The target is a protein from Amphibacillus that contains a DUF1934 domain. Its site is a face of beta strands and the loops between them, where aromatic and aliphatic side chains lie among charged and polar ones.

Target sequence: MRLGKFFVKINLQTEIDDGHDCQQTLVDAKGELIQTERQTVIRFNEVIDQQPDVATMVTIKSDQIAIKRSGGVEMVQQFRPKQITETIYRHQFGSIRMETQTQDFYYRPMTANGSAELKLNYRTKLDGEEERTHKLLLTIKEDNQ

The starting design, a 68-residue minibinder: MITYKEIQKIFKRLKKSKNPEEAIEILDKLLNQIAGSPGEYGIALIAILKKLRRMYRRRRRRRRRRRR

Predicted starting complex, target first:
């Protein structure tokens, strides 16, 4: 595990399944990764079709993950293994309550080979309805440019 | 394809509407124009607009009952 601040390229792959359709999205971005003994913080911007950009910050601890979004969306989504958490997803057009049921997660920190990886599996409900299953894969590579 | 600026204009018009029937029609058209928007952000936007449409549908029902 390499401690410090790294400029990174990130690839965010997301699969969302509502029991009828399965959607997949892919985001490529540049950002920053800060790795300490106790936590890792990853920051990047997401460019979203037909919506304003979202600044995303992922905080990874041994026992939980938080994803903070700001800009076009305002929220903090918390992931605690085998628990249900709740947040308000805020948009300029309105807000909606989101329940998050974390199934599991796996994080491999930045190593000598210049890569890190986050896998996060969870379910969501919006206003207590429309349950969806999410698989998130965040691949991070050191960007020495 | 509808742009975010166009969506914002439609939303501003919606907020000024005093007629639930008109608001529902505006939301129906907007939801149709953004149908299938991918990913978590698209799904959430659609859910928020559907929630807003449900609110106006409830207002329409209350107005119809009071006119009796």
């Amino acid at each position: 595990m390499r401690l410090g601040k790294f400029f990174v390229k990130i690839n965010l792959q997301t699969e969302i399944d509502d029991g009828h359709d399965c959607q997949q999205t892919l985001v490529d971005a540049k950002g920053e990764l800060i790795q300490t003994e106790r936590q890792t913080v990853i920051r990047f911007n997401e460019v979203i079709d037909q919506q304003p950009d979202v600044a995303t910050m992922v905080t990874i601890k041994s026992d939980q993950i938080a994803i903070k979004r700001s800009g076009g969306v305002e929220m903090v989504q918390q992931f605690r293994p085998k628990q249900i958490t709740e947040t308000i997803y805020r948009h300029q057009f309105g807000s909606i309550r989101m329940e998050t049921q974390t199934q599991d997660f796996y994080y491999r920190p930045m190593t000598a080979n210049g890569s890190a990886e986050l896998k996060l599996n969870y379910r969501t409900k919006l206003d207590g309805e429309e349950e969806r299953t999410h698989k998130l894969l965040l691949t991070i590579k050191e960007d020495n440019q | 394809m509808i742009t975010y600026k166009e969506i914002q204009k439609i939303f501003k018009r919606l907020k000024k509407s005093k007629n639930p029937e008109e608001a529902i029609e505006i939301l129906d058209k907007l939801l149709n124009q953004i149908a299938g928007s991918p990913g978590e952000y698209g799904i959430a936007l659609i859910a928020i607009l559907k929630k807003l449409r449900r609110m106006y549908r409830r207002r329409r029902r209350r107005r119809r009952r009071r006119r009796r």

All structures and binding outcomes described here come from computation, not experiment.

At the start, the binder's third helix lies across the site. Its Y41 hydrogen-bonds to target E46 and R69, its E40 forms a salt bridge with R69, and its I48 rests against target Y89, F93, G94 and I96. The first helix meets the target loops around Q50 and F93. Each step alters the current lead, the best design so far.

The first step combines Q8E, N32E, E40P and K51F, for a large predicted loss. Proline at binder position 40 touches target E46, V54 and R69 but cannot keep the salt bridge. Binder F51 trades a salt bridge with target D127 and a hydrogen bond to the S95 backbone for packing on I96 and D127. Binder E8 loses the hydrogen bond to target Q92, while position 32 stays off the interface. The pose shifts, perhaps because several polar anchors vanish together, and the starting design remains the lead.

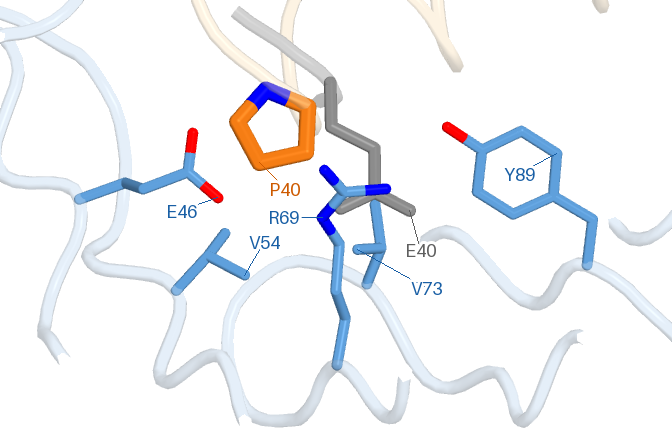
E40P near target E46, V54 and R69, with the old binder laid onto the new pose, the old side chain gray, the new one orange and target residues blue. Here and below, any dashes link polar atoms that lie close in one sampled model; some don't hold up in repeat predictions, and the text doesn't count them.

I2V leaves the prediction about level and is not kept. This binder loop residue hydrogen-bonds to target Q50 through its backbone, which valine does just as isoleucine did.

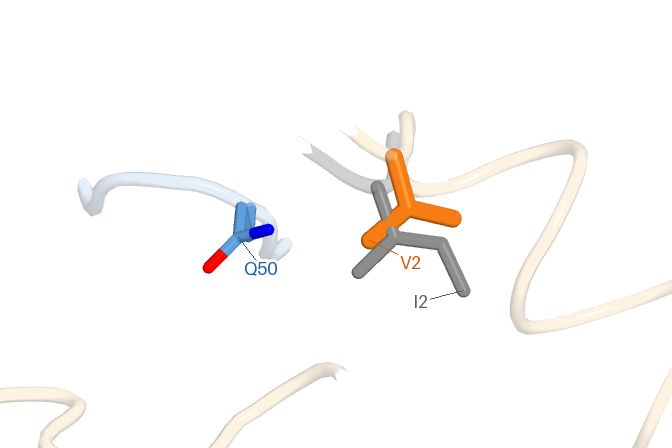
I2V beside target Q50.

With L49F, the design comes out ahead in the prediction and becomes the current lead. Both side chains pack against target F93 from the third helix, but a ring plausibly offers that aromatic partner a broader surface. Binder Y4 also gains a hydrogen bond to target H91, and binder R54 a salt bridge with D127, although several contacts with target Q50 lapse.

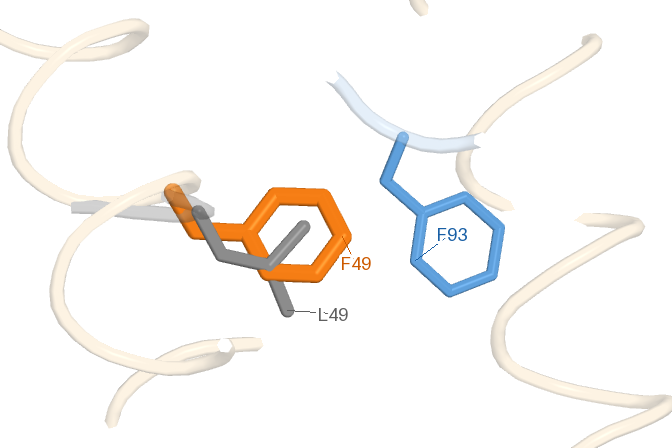
L49F beside target F93.

Together, F11Q, Y41D, F49M and K50G bring a large predicted loss and are discarded. Binder Y41 had packed against target E46, I48, V54, R69 and V73. Aspartate pairs with R69 and hydrogen-bonds to Y89, but gives up that packing and puts a negative charge near E46. Binder Q11 and M49 still touch target F93, now without aromatic rings, and Q11 adds a hydrogen bond to Q92. Glycine at binder position 50 removes a salt bridge with target E130. The blame cannot be divided among the four.

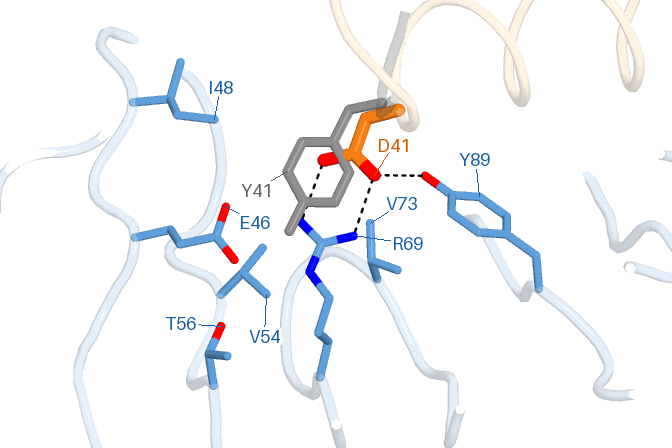
Y41D among target E46, I48, V54, R69 and Y89.

Y41M, made alone, comes out behind in the prediction, so tyrosine stays. Methionine only grazes the surrounding target residues, including I48, V54 and V73, and makes neither hydrogen bond to E46 or R69. Hydrophobicity alone appears insufficient at a spot that suits a flat ring with a polar tip.

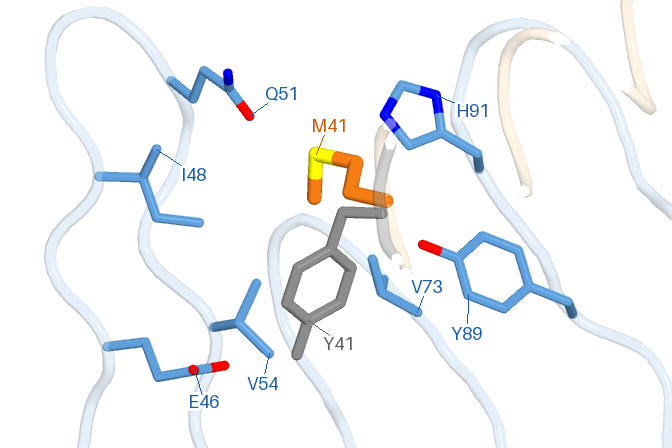
Y41M among target E46, I48, V54 and V73.

The next step makes P38I, Y41D, A44L and A47K, and falls far behind in the prediction. Several contacts grow: binder I38 packs on target Q23 and T25, binder L44 reaches target M75, I96, M98 and L126, and binder K47 forms a salt bridge with target E130. Binder D41, however, has only a salt bridge with target R69 and contact with V73, and the pose shifts. The added packing may not make up for the missing tyrosine. None of the changes is kept.

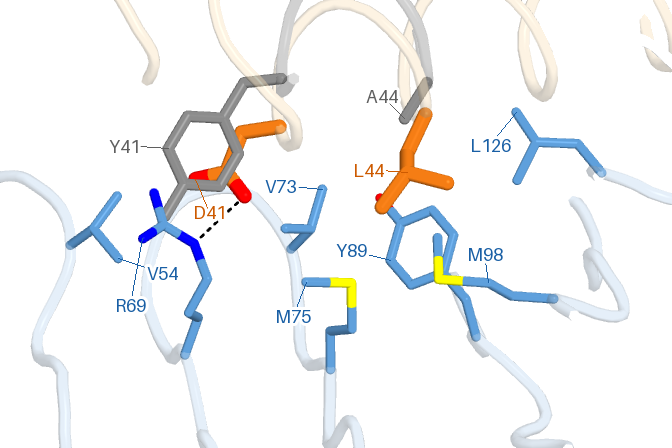
Y41D and A44L with target R69, V73, M75, Y89 and M98.

A large predicted loss follows from T3H, I7H, Q8N and G39D, leaving the lead as it was. In the first helix, binder positions 7 and 8 lose their hold on target F93, and position 8 its hydrogen bond to Q92. Position 3 loses a faint contact with target Q50. Binder G39 had made a backbone hydrogen bond to target Q23, whereas aspartate merely brushes R69. The pose moves, possibly because both the helix and this loop are loosened.

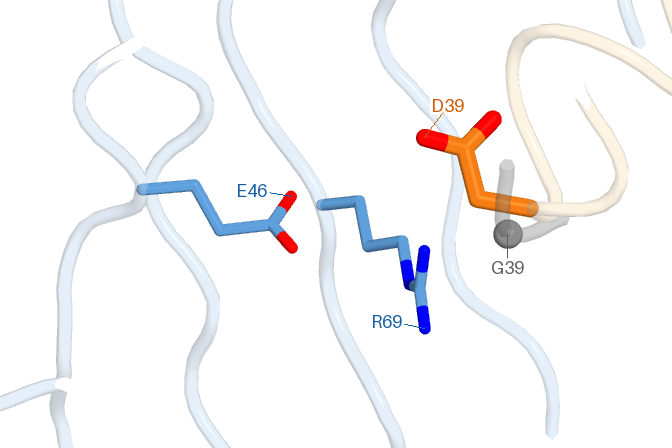
G39D near target E46 and R69, with the old binder laid onto the new pose.

The combination of Y4L, P38R, L52H and Y56L yields a predicted gain, and all four changes pass into the current lead. Binder L4 gives up the tyrosine's hydrogen bonds to target H91 and Q92 but still packs on Q50, Q51, P52 and F93. Where proline had hardly reached target Q23, binder R38 lies against it and hydrogen-bonds to the Q24 backbone. Binder H52 adds a hydrogen bond to the backbone of target F93, while position 56 makes no lasting contact. Hydrogen bonds to target Q50 and Q51 also return. The new bonds to the target backbone may help secure the edges of the interface, but no single change can be credited.

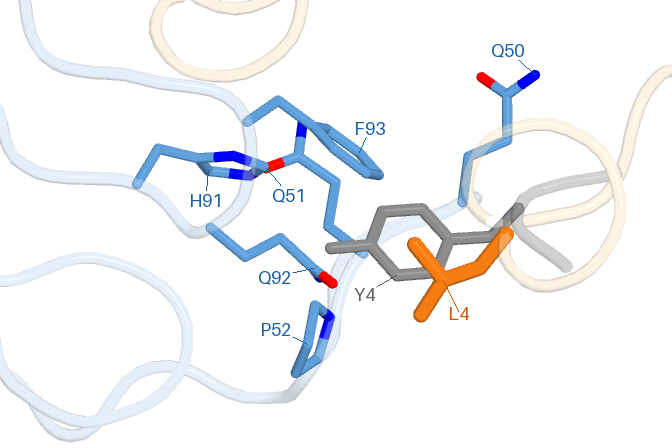
Y4L among target Q50, Q51, P52, H91, Q92 and F93.

I7F, Y41D, I43Q and A47Y together come out far behind in the prediction and are dropped. Binder D41 again pairs with target R69 at the price of sitting near the like-charged E46. Binder Q43 leaves target I16 and R132 for Q23. Binder F7 keeps contact with target F93, and binder Y47 gains packing and a hydrogen bond at target D127. Aspartate at position 41 is again a likely contributor, though it is not isolated here.

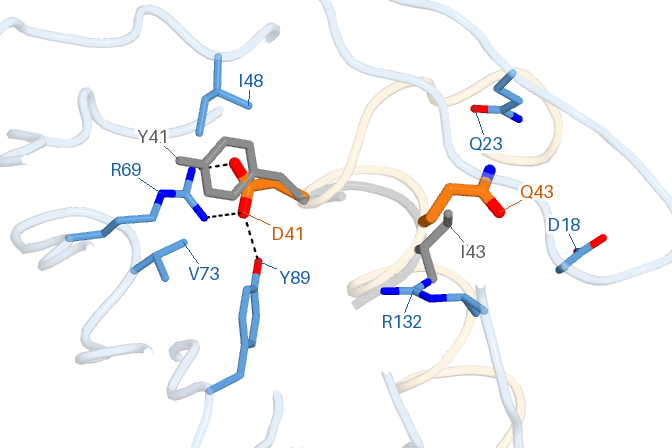
Y41D and I43Q with target Q23, I48, R69, Y89 and R132.

P20V makes no real difference to the prediction and is not adopted. The position lies in the binder's second helix, where neither residue has steady contact with the target.

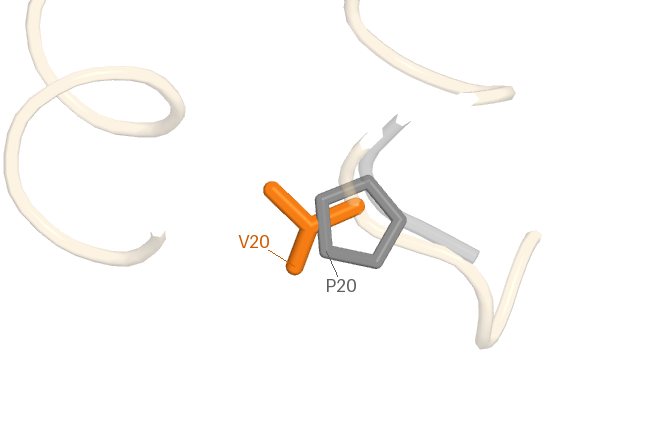
P20V, with no target residue close enough to be drawn.

For I7P, F11I, E40Q and F49M, the predicted loss is large, and the lead stands. Binder positions 7, 11 and 49 all still touch target F93, but two aromatic rings are gone, and proline may distort the first helix. Neutral Q40 cannot form the salt bridge with target R69 and only skims it. Contacts from the binder's N-terminal end to target Q50 and Q51 also fade, so several causes are possible.

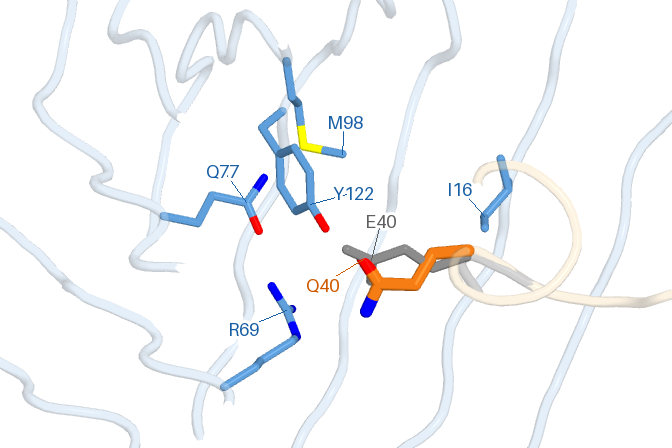
E40Q near target I16 and R69.

T3P scores about even with the current lead in the prediction and is set aside. Proline, just ahead of the first helix, lightly touches target Q50, while binder I2 and L4 lose their contacts with it. Those contacts seem individually dispensable.

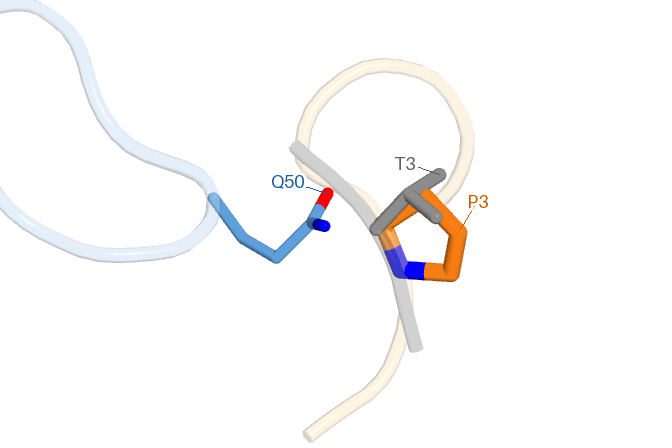
T3P beside target Q50.

On its own, Q8E produces neither a predicted gain nor a loss, and glutamine stays. Glutamate preserves the hydrogen bond to target Q92 and the packing on F93. This suggests that the other changes drove the loss in the first step, although the lead was different then.

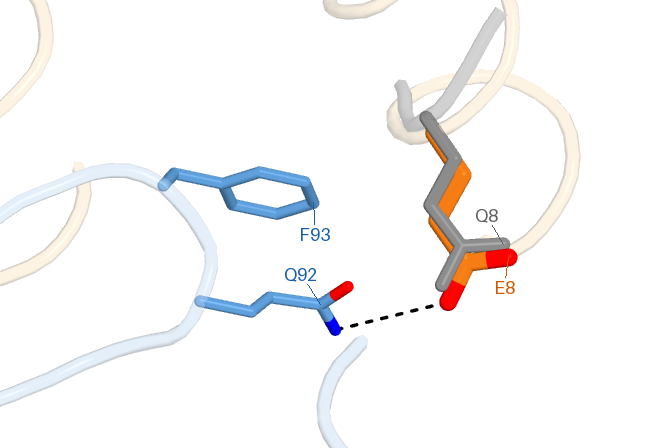
Q8E beside target Q92 and F93.

When Q8E is joined by E40P, G42A and A44K, the design comes out far behind in the prediction and is rejected. Binder P40 exchanges the salt bridge with target R69 for contact with I16. Binder K44 packs on target M75, Y89 and M98 but brings a positive charge close to R69. Binder A42 gains a backbone hydrogen bond to target Q51, yet the pose shifts and E8 loses its contacts. Since Q8E alone is tolerated, removing an acid and adding a base beside R69 is a plausible cause.

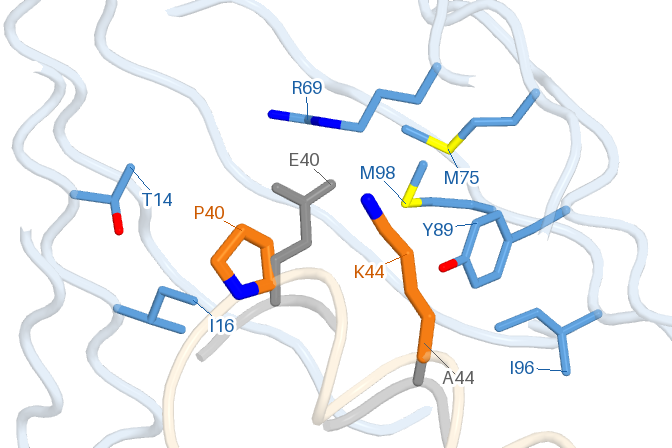
A44K and E40P with target I16, R69, M75, Y89 and M98.

A44M leaves the prediction essentially unchanged and is not carried forward. Methionine extends the contact with target Y89 to M98 and L126, while binder A47 loses its own contact with L126. There appears to be room for a longer uncharged side chain, but little reward for it.

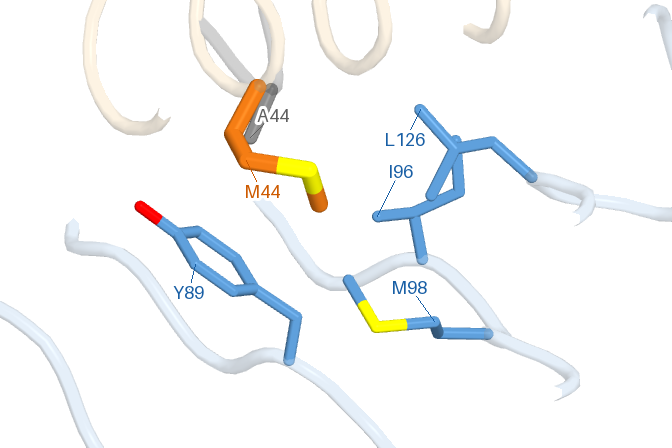
A44M among target Y89, I96, M98 and L126.

K51M also draws level in the prediction, and lysine is retained. A hydrogen bond to the backbone of target S95 gives way to packing on I96 and D127, apparently an even trade.

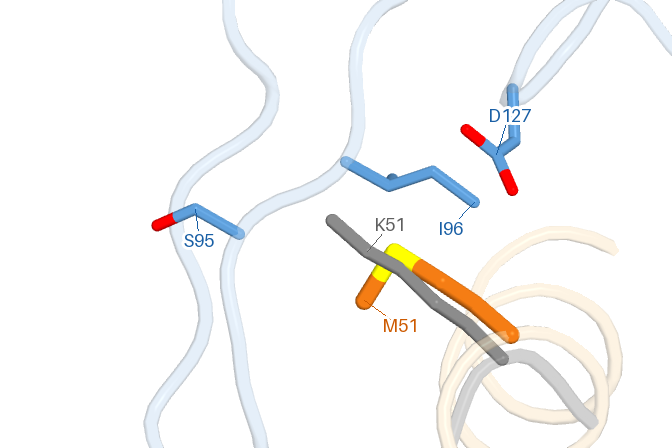
K51M beside target S95, I96 and D127.

The best design overall carries Y4L, P38R, L49F, L52H and Y56L. It comes out far ahead of the start in the prediction, with a confidently modelled interface.

Final sequence: MITLKEIQKIFKRLKKSKNPEEAIEILDKLLNQIAGSRGEYGIALIAIFKKHRRMLRRRRRRRRRRRR

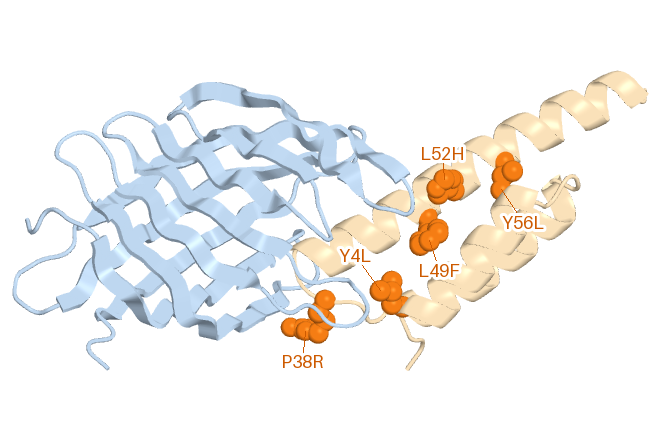
The final complex, with the target pale blue, the binder pale orange and the side chains that differ from the start as orange spheres.

The predictions favor a binder that holds two regions of this target. At target E46 and R69, they favor tyrosine at binder position 41, which both packs and hydrogen-bonds, with an acid at position 40 paired to R69. Around target F93, they favor a hydrophobic cluster from binder L4, I7, F11, L45, I48 and F49, with phenylalanine preferred to leucine at position 49. Binder R38 and H52, which hydrogen-bond to the target backbone, belong to a favorable combination, though their separate worth is unknown. Binder positions 2, 3, 8, 20, 44 and 51 tolerate the single changes tried.

The clearest thing to avoid is replacing binder Y41. On the weaker evidence of combined changes, the predictions also disfavor removing the acid at position 40, placing like charges beside target E46 or R69, and stripping aromatic rings from around target F93.